Researcher: What surface of the target does the binder cover?

Modeller: A largely nonpolar stretch of helices, strands and loops, dotted with charged side chains, on archaeal DNA-directed RNA polymerase subunit Rpo5. All structures and binding outcomes here are computed predictions, not measurements.

Researcher: The target sequence is: MAEEAKKVDVLKHFLVPQHQILTKEEAQKLLETYNISPLQLPVILATDPVVKTIGAKPGDIIKITRKGKLGQTFYYRRVV

The starting design, a 78-residue helical minibinder, is: SDDDEDITEEDMDIIASAIMDGADAAADAAKGGGKIPPALRKLHKNTKAQAEETMKKLEKKYPKLAKKVKKKIAKKKR

In silico complex, binder last:
């Protein structure tokens, strides 16, 4: 198996789903769509390595996108 | 070279956390005792299955790395 200088980038692209910090408008639309408060979202700590990498802060809502067999799926977590 | 393949502890933490995100979200949603709407809970439950699939792909492509990631995941669950 050949080893490449950018192996860590390839692995992150392969293994780490996209994390997007929702804008205020996007977060509001999410909460309205599911008729929930932010407190009902599963949490993720501000100290989480992915959260730190994207610069998310407590109170942010993150949309996580995975590509699977049935196309893209999304889920959401609240930074605390 | 081995230097090009050096994956830092920080990178390992990022990878382990990303694999766990779906499982953690699903477990947290299950603990909510029904406070989370069924549609949202179902979405997070499906992400656990995807996290397991991702771990299988890692094991197949990079078995040595997969062992390290599993070890990191085990530590995070404590």
């Amino acid at each position: 198996m050949a080893e490449e200088a950018k192996k860590v980038d390839v692995l992150k692209h392969f293994l780490v789903p996209q994390h997007q910090i929702l804008t205020k408008e996007e977060a509001q639309k999410l909460l309205e769509t599911y008729n929930i408060s932010p407190l009902q979202l599963p949490v993720i700590l501000a100290t989480d390595p992915v959260v730190k990498t994207i610069g998310a802060k407590p109170g942010d809502i993150i949309k996580i996108t995975r590509k699977g067999k049935l196309g893209q799926t999304f889920y959401y977590r609240r930074v605390v | 070279s081995d230097d090009d393949e050096d994956i830092t502890e920080e990178d390992m933490d990022i990878i382990a956390s990303a694999i766990m995100d779906g499982a953690d979200a699903a477990a947290d949603a299950a603990k909510g005792g029904g406070k989370i709407p069924p549609a949202l809970r179902k979405l997070h439950k499906n992400t656990k299955a995807q996290a397991e699939e991702t771990m299988k792909k890692l094991e197949k492509k990079y078995p040595k790395l997969a062992k390290k990631v599993k070890k990191k995941i085990a530590k995070k669950k404590r």

Each trial edits the baseline, the best binder so far. The first pairs p.Gly22Pro with p.Thr47Asn. Gly22, in helix 1, hydrogen-bonds through its backbone to target Tyr75, which Thr47 touches from helix 2. What happens?

Modeller: Predicted affinity is about the same, so the baseline stays. Both new residues rest against Tyr75, perhaps offsetting the loss of that hydrogen bond.

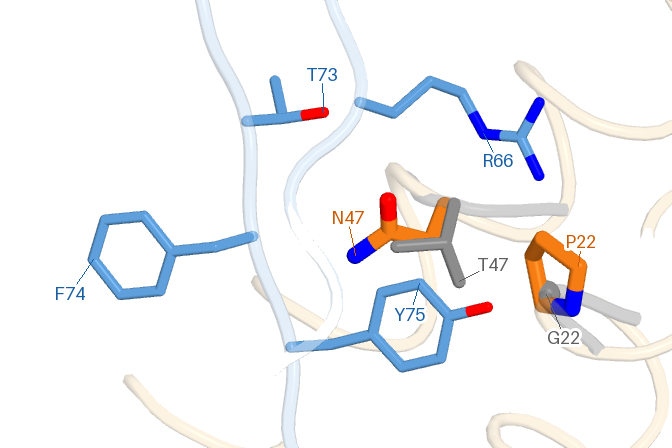
Edits p.Gly22Pro and p.Thr47Asn near target Arg66 and Tyr75, with old side chains gray, new ones orange and target residues blue. Each close-up shows one of several predicted models, with close polar atoms joined by dashes; only those that persist from model to model count as bonds in the text.

Researcher: What about p.Asp28Ile with p.His44Tyr? Asp28 touches target Pro42 and hydrogen-bonds to Val43's backbone; His44 touches target Pro42 and Tyr75 and bonds to Tyr76's backbone.

Modeller: Computed binding goes up, and both edits enter the baseline. Ile28 trades its hydrogen bond for packing against Pro42 and Val43, while Tyr44 keeps histidine's contacts. This patch may prefer more nonpolar bulk, though either edit could be responsible.

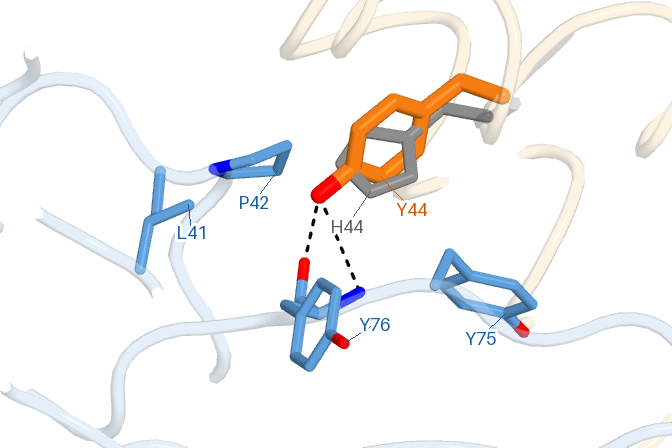
Edit p.His44Tyr beside target Pro42, Tyr75 and Tyr76.

Researcher: And p.Asp21Arg with p.Glu53Asp? Asp21 hydrogen-bonds to target Tyr75 and forms a salt bridge with Arg77; Glu53 touches target Lys69.

Modeller: The pair is predicted to weaken binding. Arg21 puts positive charge beside Arg77, probably turning attraction into repulsion, and the shorter Asp53 hardly reaches Lys69.

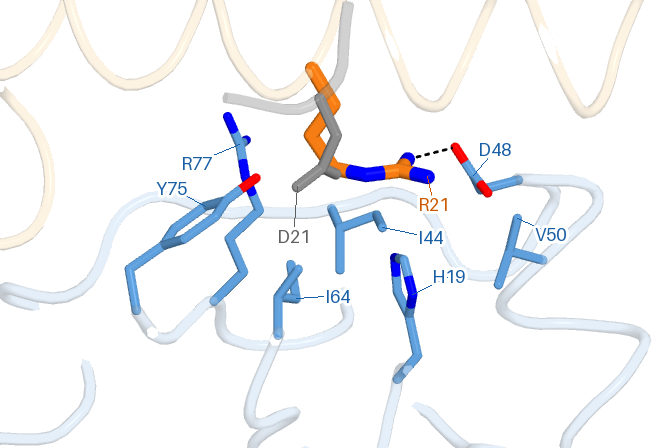
Edit p.Asp21Arg near target Ile44, Tyr75 and Arg77.

Researcher: Take p.Ile14Gln with p.Ala25Gln, both in helix 1. Ile14 lies against target Pro49, and Ala25 against target Tyr75 and Arg77.

Modeller: Predicted affinity decreases sharply, and no reliable binding arrangement emerges. Glutamine may be too polar at 14, too large at 25, or both.

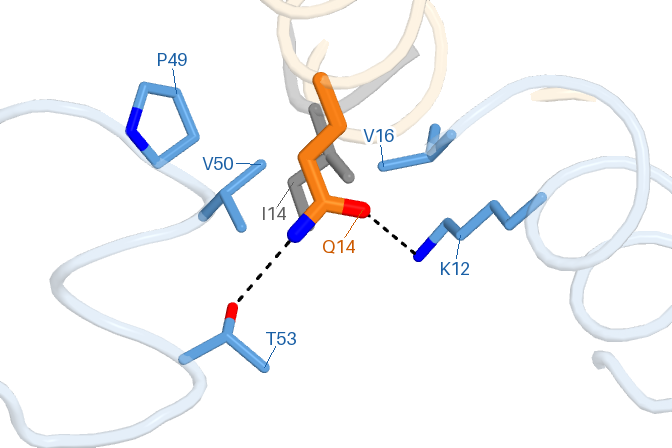
Edit p.Ile14Gln near target Val16, Pro49 and Val50.

Researcher: How about p.Asp24Leu with p.Tyr62Lys? Asp24 grazes target Arg77, and Tyr62, in a loop, rests on target Leu11.

Modeller: That is far inferior by the score, with the binder's placement uncertain. Losing the aromatic cover over Leu11 is one plausible cause.

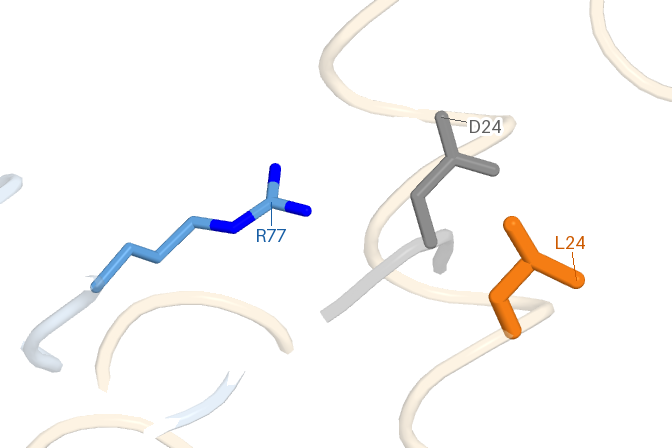
Edit p.Asp24Leu beside target Arg77, overlaid on the baseline pose.

Researcher: Next come p.Ile15Tyr and p.Ser17Asn. Ile15 contacts target Leu15; Ser17 touches target Pro49 and hydrogen-bonds to Asp48.

Modeller: Computed binding goes down steeply. There is no dependable pose to inspect, but larger side chains may crowd this face of helix 1.

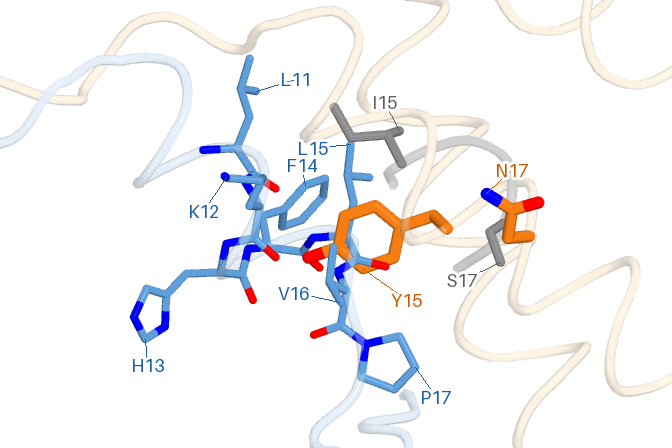
Edits p.Ile15Tyr and p.Ser17Asn near target Leu11, Leu15 and Val16, overlaid on the baseline pose.

Researcher: What if p.Ile14Gln, at the contact with target Pro49, accompanies p.Leu43Lys? Leu43 sits against target Phe74, Tyr75 and Tyr76.

Modeller: Predicted affinity decreases greatly, leaving no trustworthy pose. Lysine's charge probably suits that aromatic strand poorly, although p.Ile14Gln, now shared by two large losses, could suffice.

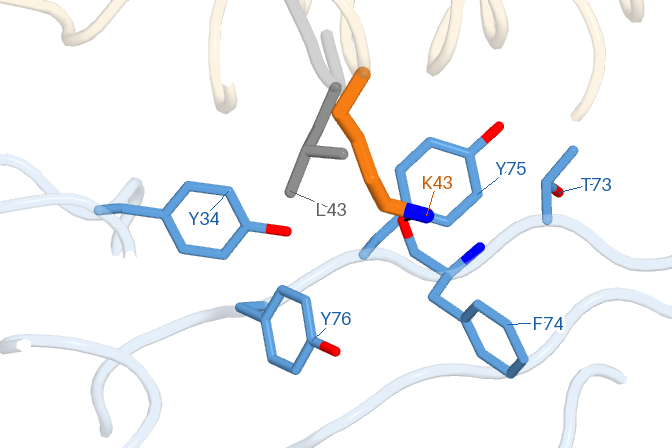
Edit p.Leu43Lys beside target Phe74, Tyr75 and Tyr76.

Researcher: And p.Asp21Tyr with p.Leu58Ile? Asp21 engages target Tyr75 and Arg77, while Leu58 meets target Leu15.

Modeller: They are predicted to weaken binding severely, and the geometry becomes unclear. Tyrosine cannot make the salt bridge, and isoleucine's branching near the backbone may disturb helix 2.

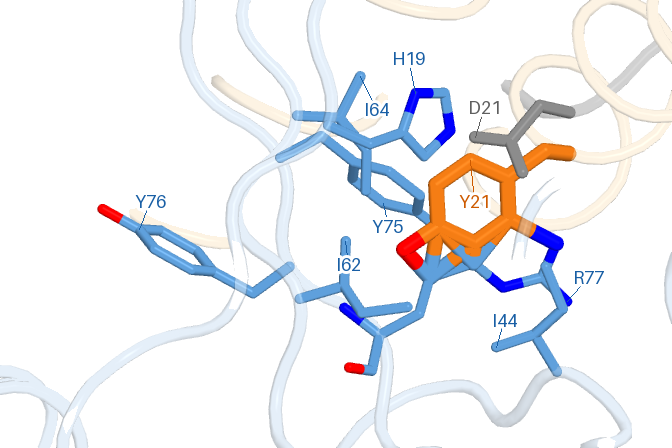
Edit p.Asp21Tyr near target Ile44, Tyr75 and Arg77.

Researcher: Consider p.Ile28Phe with p.Leu40Ile. Ile28 covers target Pro42 and Val43; Leu40 covers target Tyr34 and Ile36.

Modeller: Computed binding holds about level, so neither is kept. Phe28 additionally reaches target Leu41, while Ile40 loses target Ile36. The changes may cancel, or both sites may tolerate different nonpolar shapes.

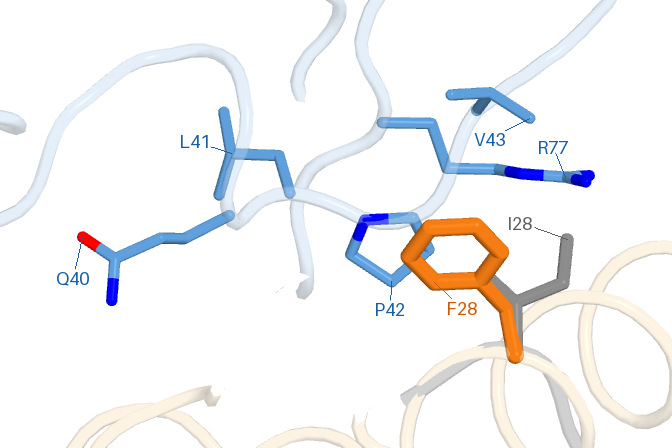
Edit p.Ile28Phe beside target Leu41, Pro42 and Val43.

Researcher: What of p.Ala29Val with p.Ile36Leu? Ala29 only brushes target Pro42, and the binder's loop residue Ile36 scarcely meets target Gln40.

Modeller: Predicted affinity increases, making this the baseline. Val29 now nestles against Pro42 and Leu36 against Gln40. Filling those gaps likely helps, though their contributions cannot be separated.

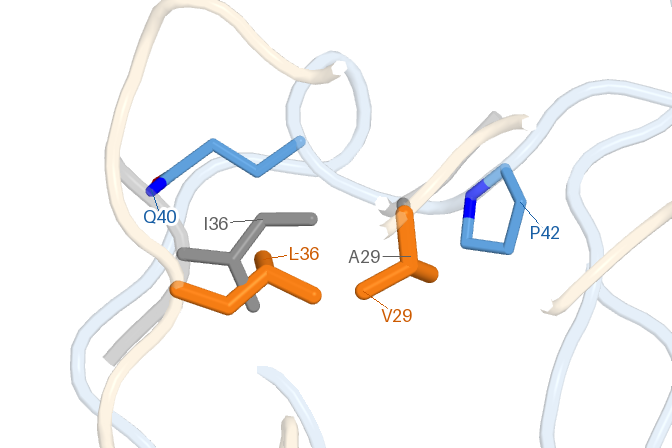
Edits p.Ala29Val and p.Ile36Leu beside target Gln40 and Pro42.

Researcher: Then p.Leu40Val with p.Lys57Glu? Leu40 touches target Tyr34 and Ile36; Lys57 has no consistent partner in this baseline.

Modeller: The result is roughly equal by the score, and the baseline stands. Val40 retains only Tyr34, and Glu57 skims target Phe14. The contact with target Ile36 seems dispensable.

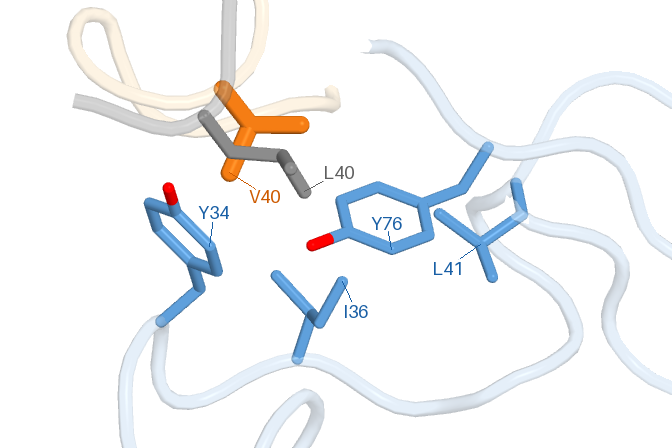
Edit p.Leu40Val near target Tyr34 and Ile36.

Researcher: How does p.Gly22Pro fare with p.Ala51Gly? Gly22 has its backbone bond to target Tyr75, and Ala51 just reaches target Arg66.

Modeller: The pair is predicted to strengthen binding and is carried forward. Pro22 presses on Tyr75, Gly51 has no stable contact, and binder Pro37 and Tyr44 gain packing on target Tyr34 and Tyr76, respectively. The helices may settle more snugly. Proline gives no net gain alongside p.Thr47Asn, so it cannot take sole credit.

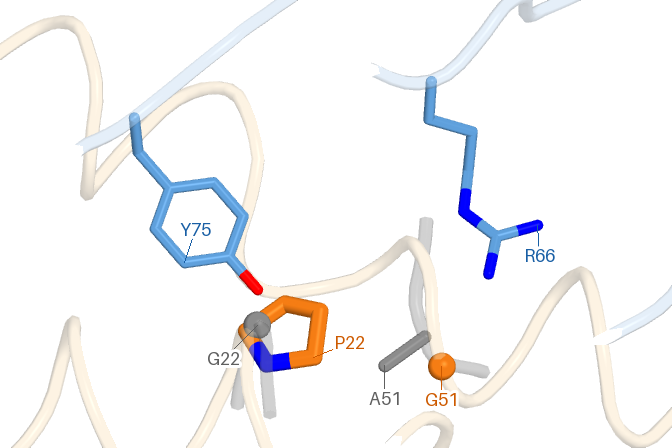
Edits p.Gly22Pro and p.Ala51Gly beside target Arg66 and Tyr75.

Researcher: And p.Asp24Glu with p.Ala39Glu? Asp24 now lacks a regular partner, while Ala39 lightly touches target Tyr34.

Modeller: Computed binding goes down sharply, without a reliable pose. A long, charged side chain may be unwelcome beside Tyr34, but that is conjecture.

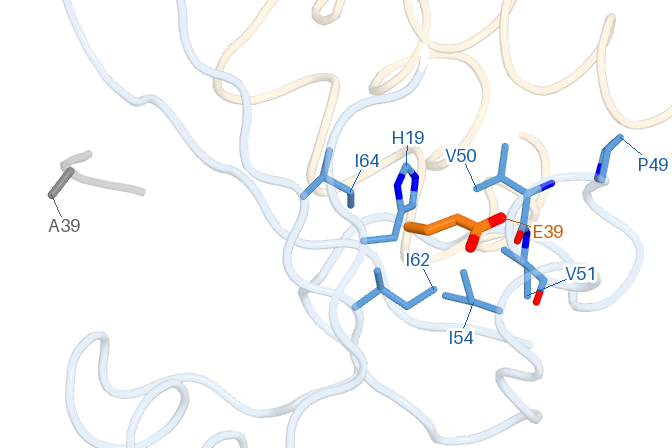
Edit p.Ala39Glu overlaid on the baseline pose, with target His19, Pro49 and Val50 drawn.

Researcher: What about p.Asp3Pro with p.Gln50Asp? Asp3 grazes target Lys7; Gln50 leans on target Arg66 and hydrogen-bonds to Thr73.

Modeller: This variant is far inferior by the score and cannot be placed with confidence. Although its charge complements arginine, aspartate may be too short to preserve glutamine's contacts.

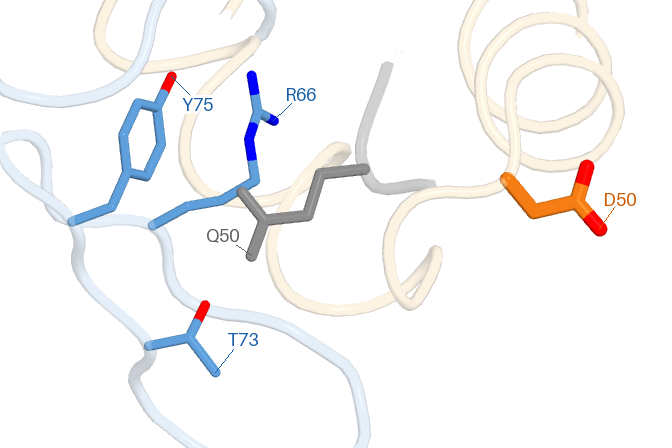
Edit p.Gln50Asp near target Arg66 and Thr73, overlaid on the baseline pose.

Researcher: Next is p.Ser1Ala with p.Lys57Glu. Ser1 makes no lasting contact, and Lys57 now lies along target Phe14.

Modeller: Predicted affinity decreases greatly. Yet Ala1 stays free and Glu57 still meets Phe14, so the contacts do not explain it. The same glutamate brings no net loss with p.Leu40Val on the earlier baseline, suggesting context matters.

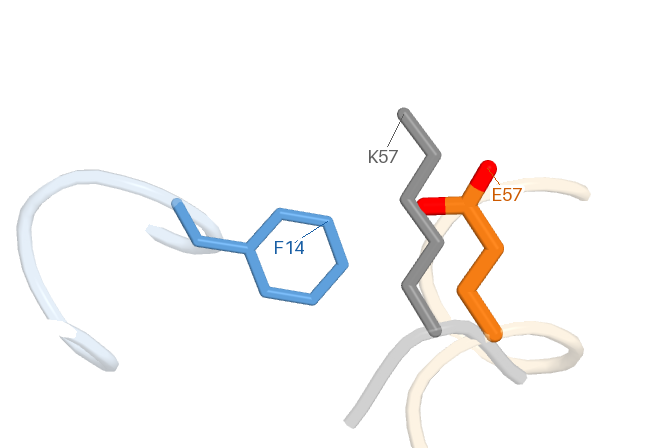
Edit p.Lys57Glu beside target Phe14.

Researcher: And p.Val29Ala with p.Lys61Gly? Val29 rests on target Pro42, and Lys61 brushes target Phe14.

Modeller: They are predicted to weaken binding substantially. Neither new residue holds a contact, and binder Asp21 loses target Tyr75. Reduced packing may be responsible, or glycine may loosen helix 2.

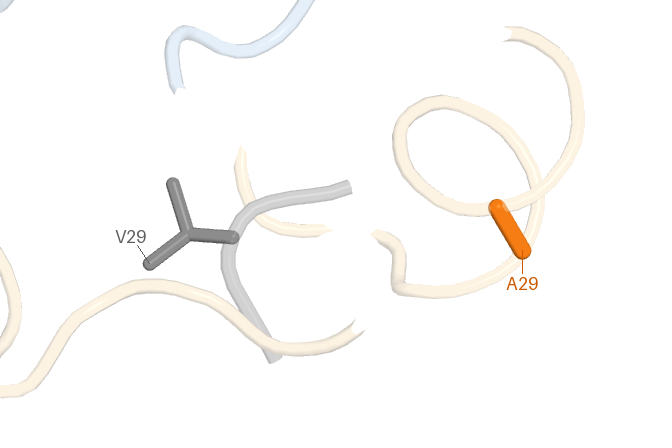
Edit p.Val29Ala, with the old binder overlaid on the new pose and no target residue close enough to draw.

Researcher: Take p.Lys57Leu with p.Lys61Pro, replacing the lysines that touch target Phe14 closely and faintly, respectively.

Modeller: Computed binding goes down heavily, and the pose is uncertain. Proline lacks a backbone hydrogen-bond donor and may distort the end of helix 2, though leucine could contribute.

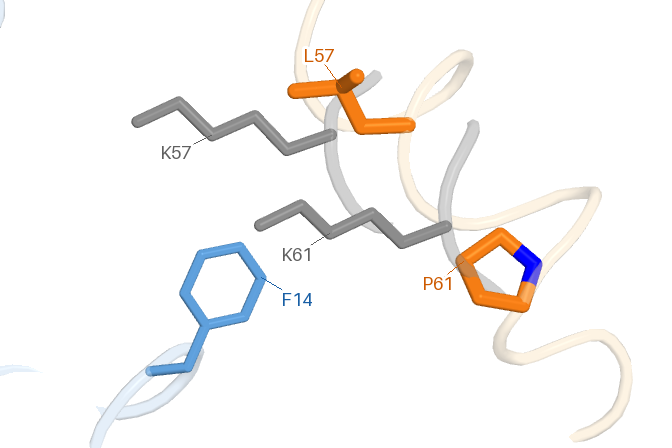
Edits p.Lys57Leu and p.Lys61Pro near target Phe14, overlaid on the baseline pose.

Researcher: How about p.Asp3His with p.Ala18Leu? Asp3 hardly meets target Lys7, while Ala18 sits against target Val16.

Modeller: That pair is much inferior by the score, with no dependable placement. Leucine plausibly overfills the space alanine occupies.

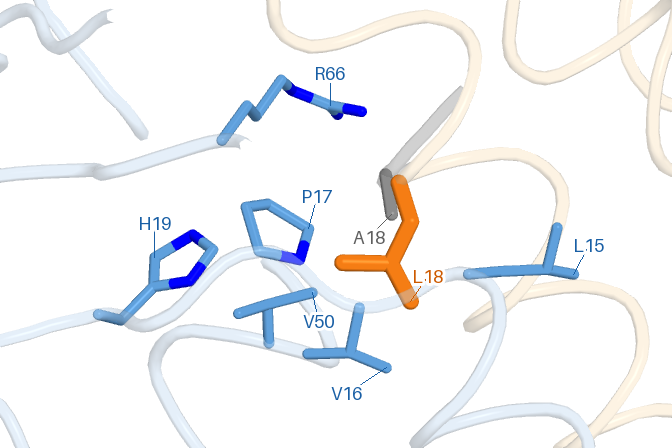
Edit p.Ala18Leu near target Val16, Pro17 and Arg66.

Researcher: And p.Ala25Ser with p.Lys57Arg? Ala25 contacts target Tyr75 and Arg77, and Lys57 contacts target Phe14.

Modeller: Predicted affinity decreases steeply. Arg57 keeps Phe14, and Ser25 hydrogen-bonds to target Val43's backbone, but the binder shifts and its Asp21 loses the hydrogen bond to Tyr75. The new bond may come at the expense of the overall fit.

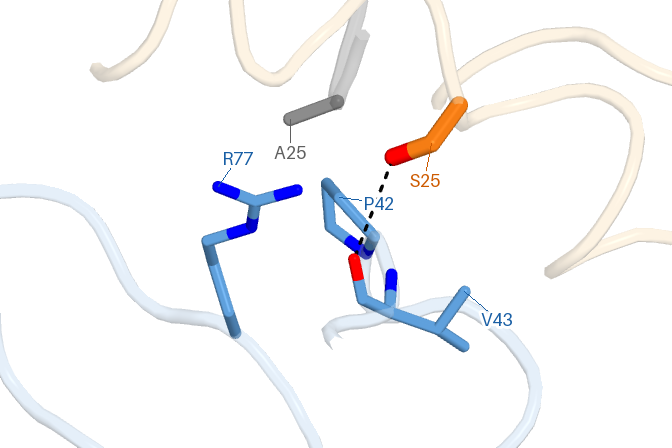
Edit p.Ala25Ser near target Pro42, Val43 and Arg77, with the old binder overlaid on the new pose.

Researcher: Which design is best overall?

Modeller: The one carrying p.Asp28Ile, p.His44Tyr, p.Ala29Val, p.Ile36Leu, p.Gly22Pro and p.Ala51Gly. It is far superior to the start by the score, with a confidently predicted interface.

Its sequence is: SDDDEDITEEDMDIIASAIMDPADAAAIVAKGGGKLPPALRKLYKNTKAQGEETMKKLEKKYPKLAKKVKKKIAKKKR

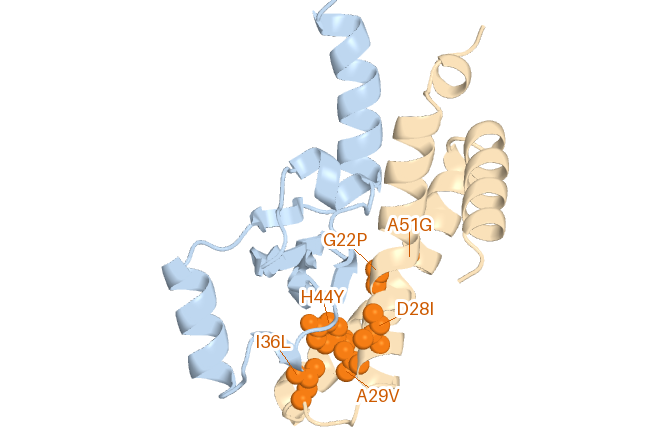
The final complex, with the target pale blue, the binder pale orange and side chains that differ from the start as orange spheres.

Researcher: So what does this target want from a binder?

Modeller: The predictions favor nonpolar cover around target Pro42, from binder Ile28, Val29 and Tyr44, with Leu36 against target Gln40. Binder Pro22, accompanied by Gly51, and Leu43 meet the target's aromatic strand. Binder Ile14 covers target Pro49, while binder Ile15, Leu58 and Tyr62 cover the target's Leu11 and Leu15 patch. The favored polar anchors are binder Asp21, facing target Tyr75 and Arg77, and binder Gln50, reaching target Thr73.

Because the edits come in pairs, rules for single positions remain inferences. Binder positions 28 and 40 appear to accept other nonpolar shapes. Otherwise, the predictions favor keeping alanine at 18 and 25, and avoiding positive charge or aromatic bulk at 21, polar replacements at 14, 43 and 62, and glycine or proline at 61.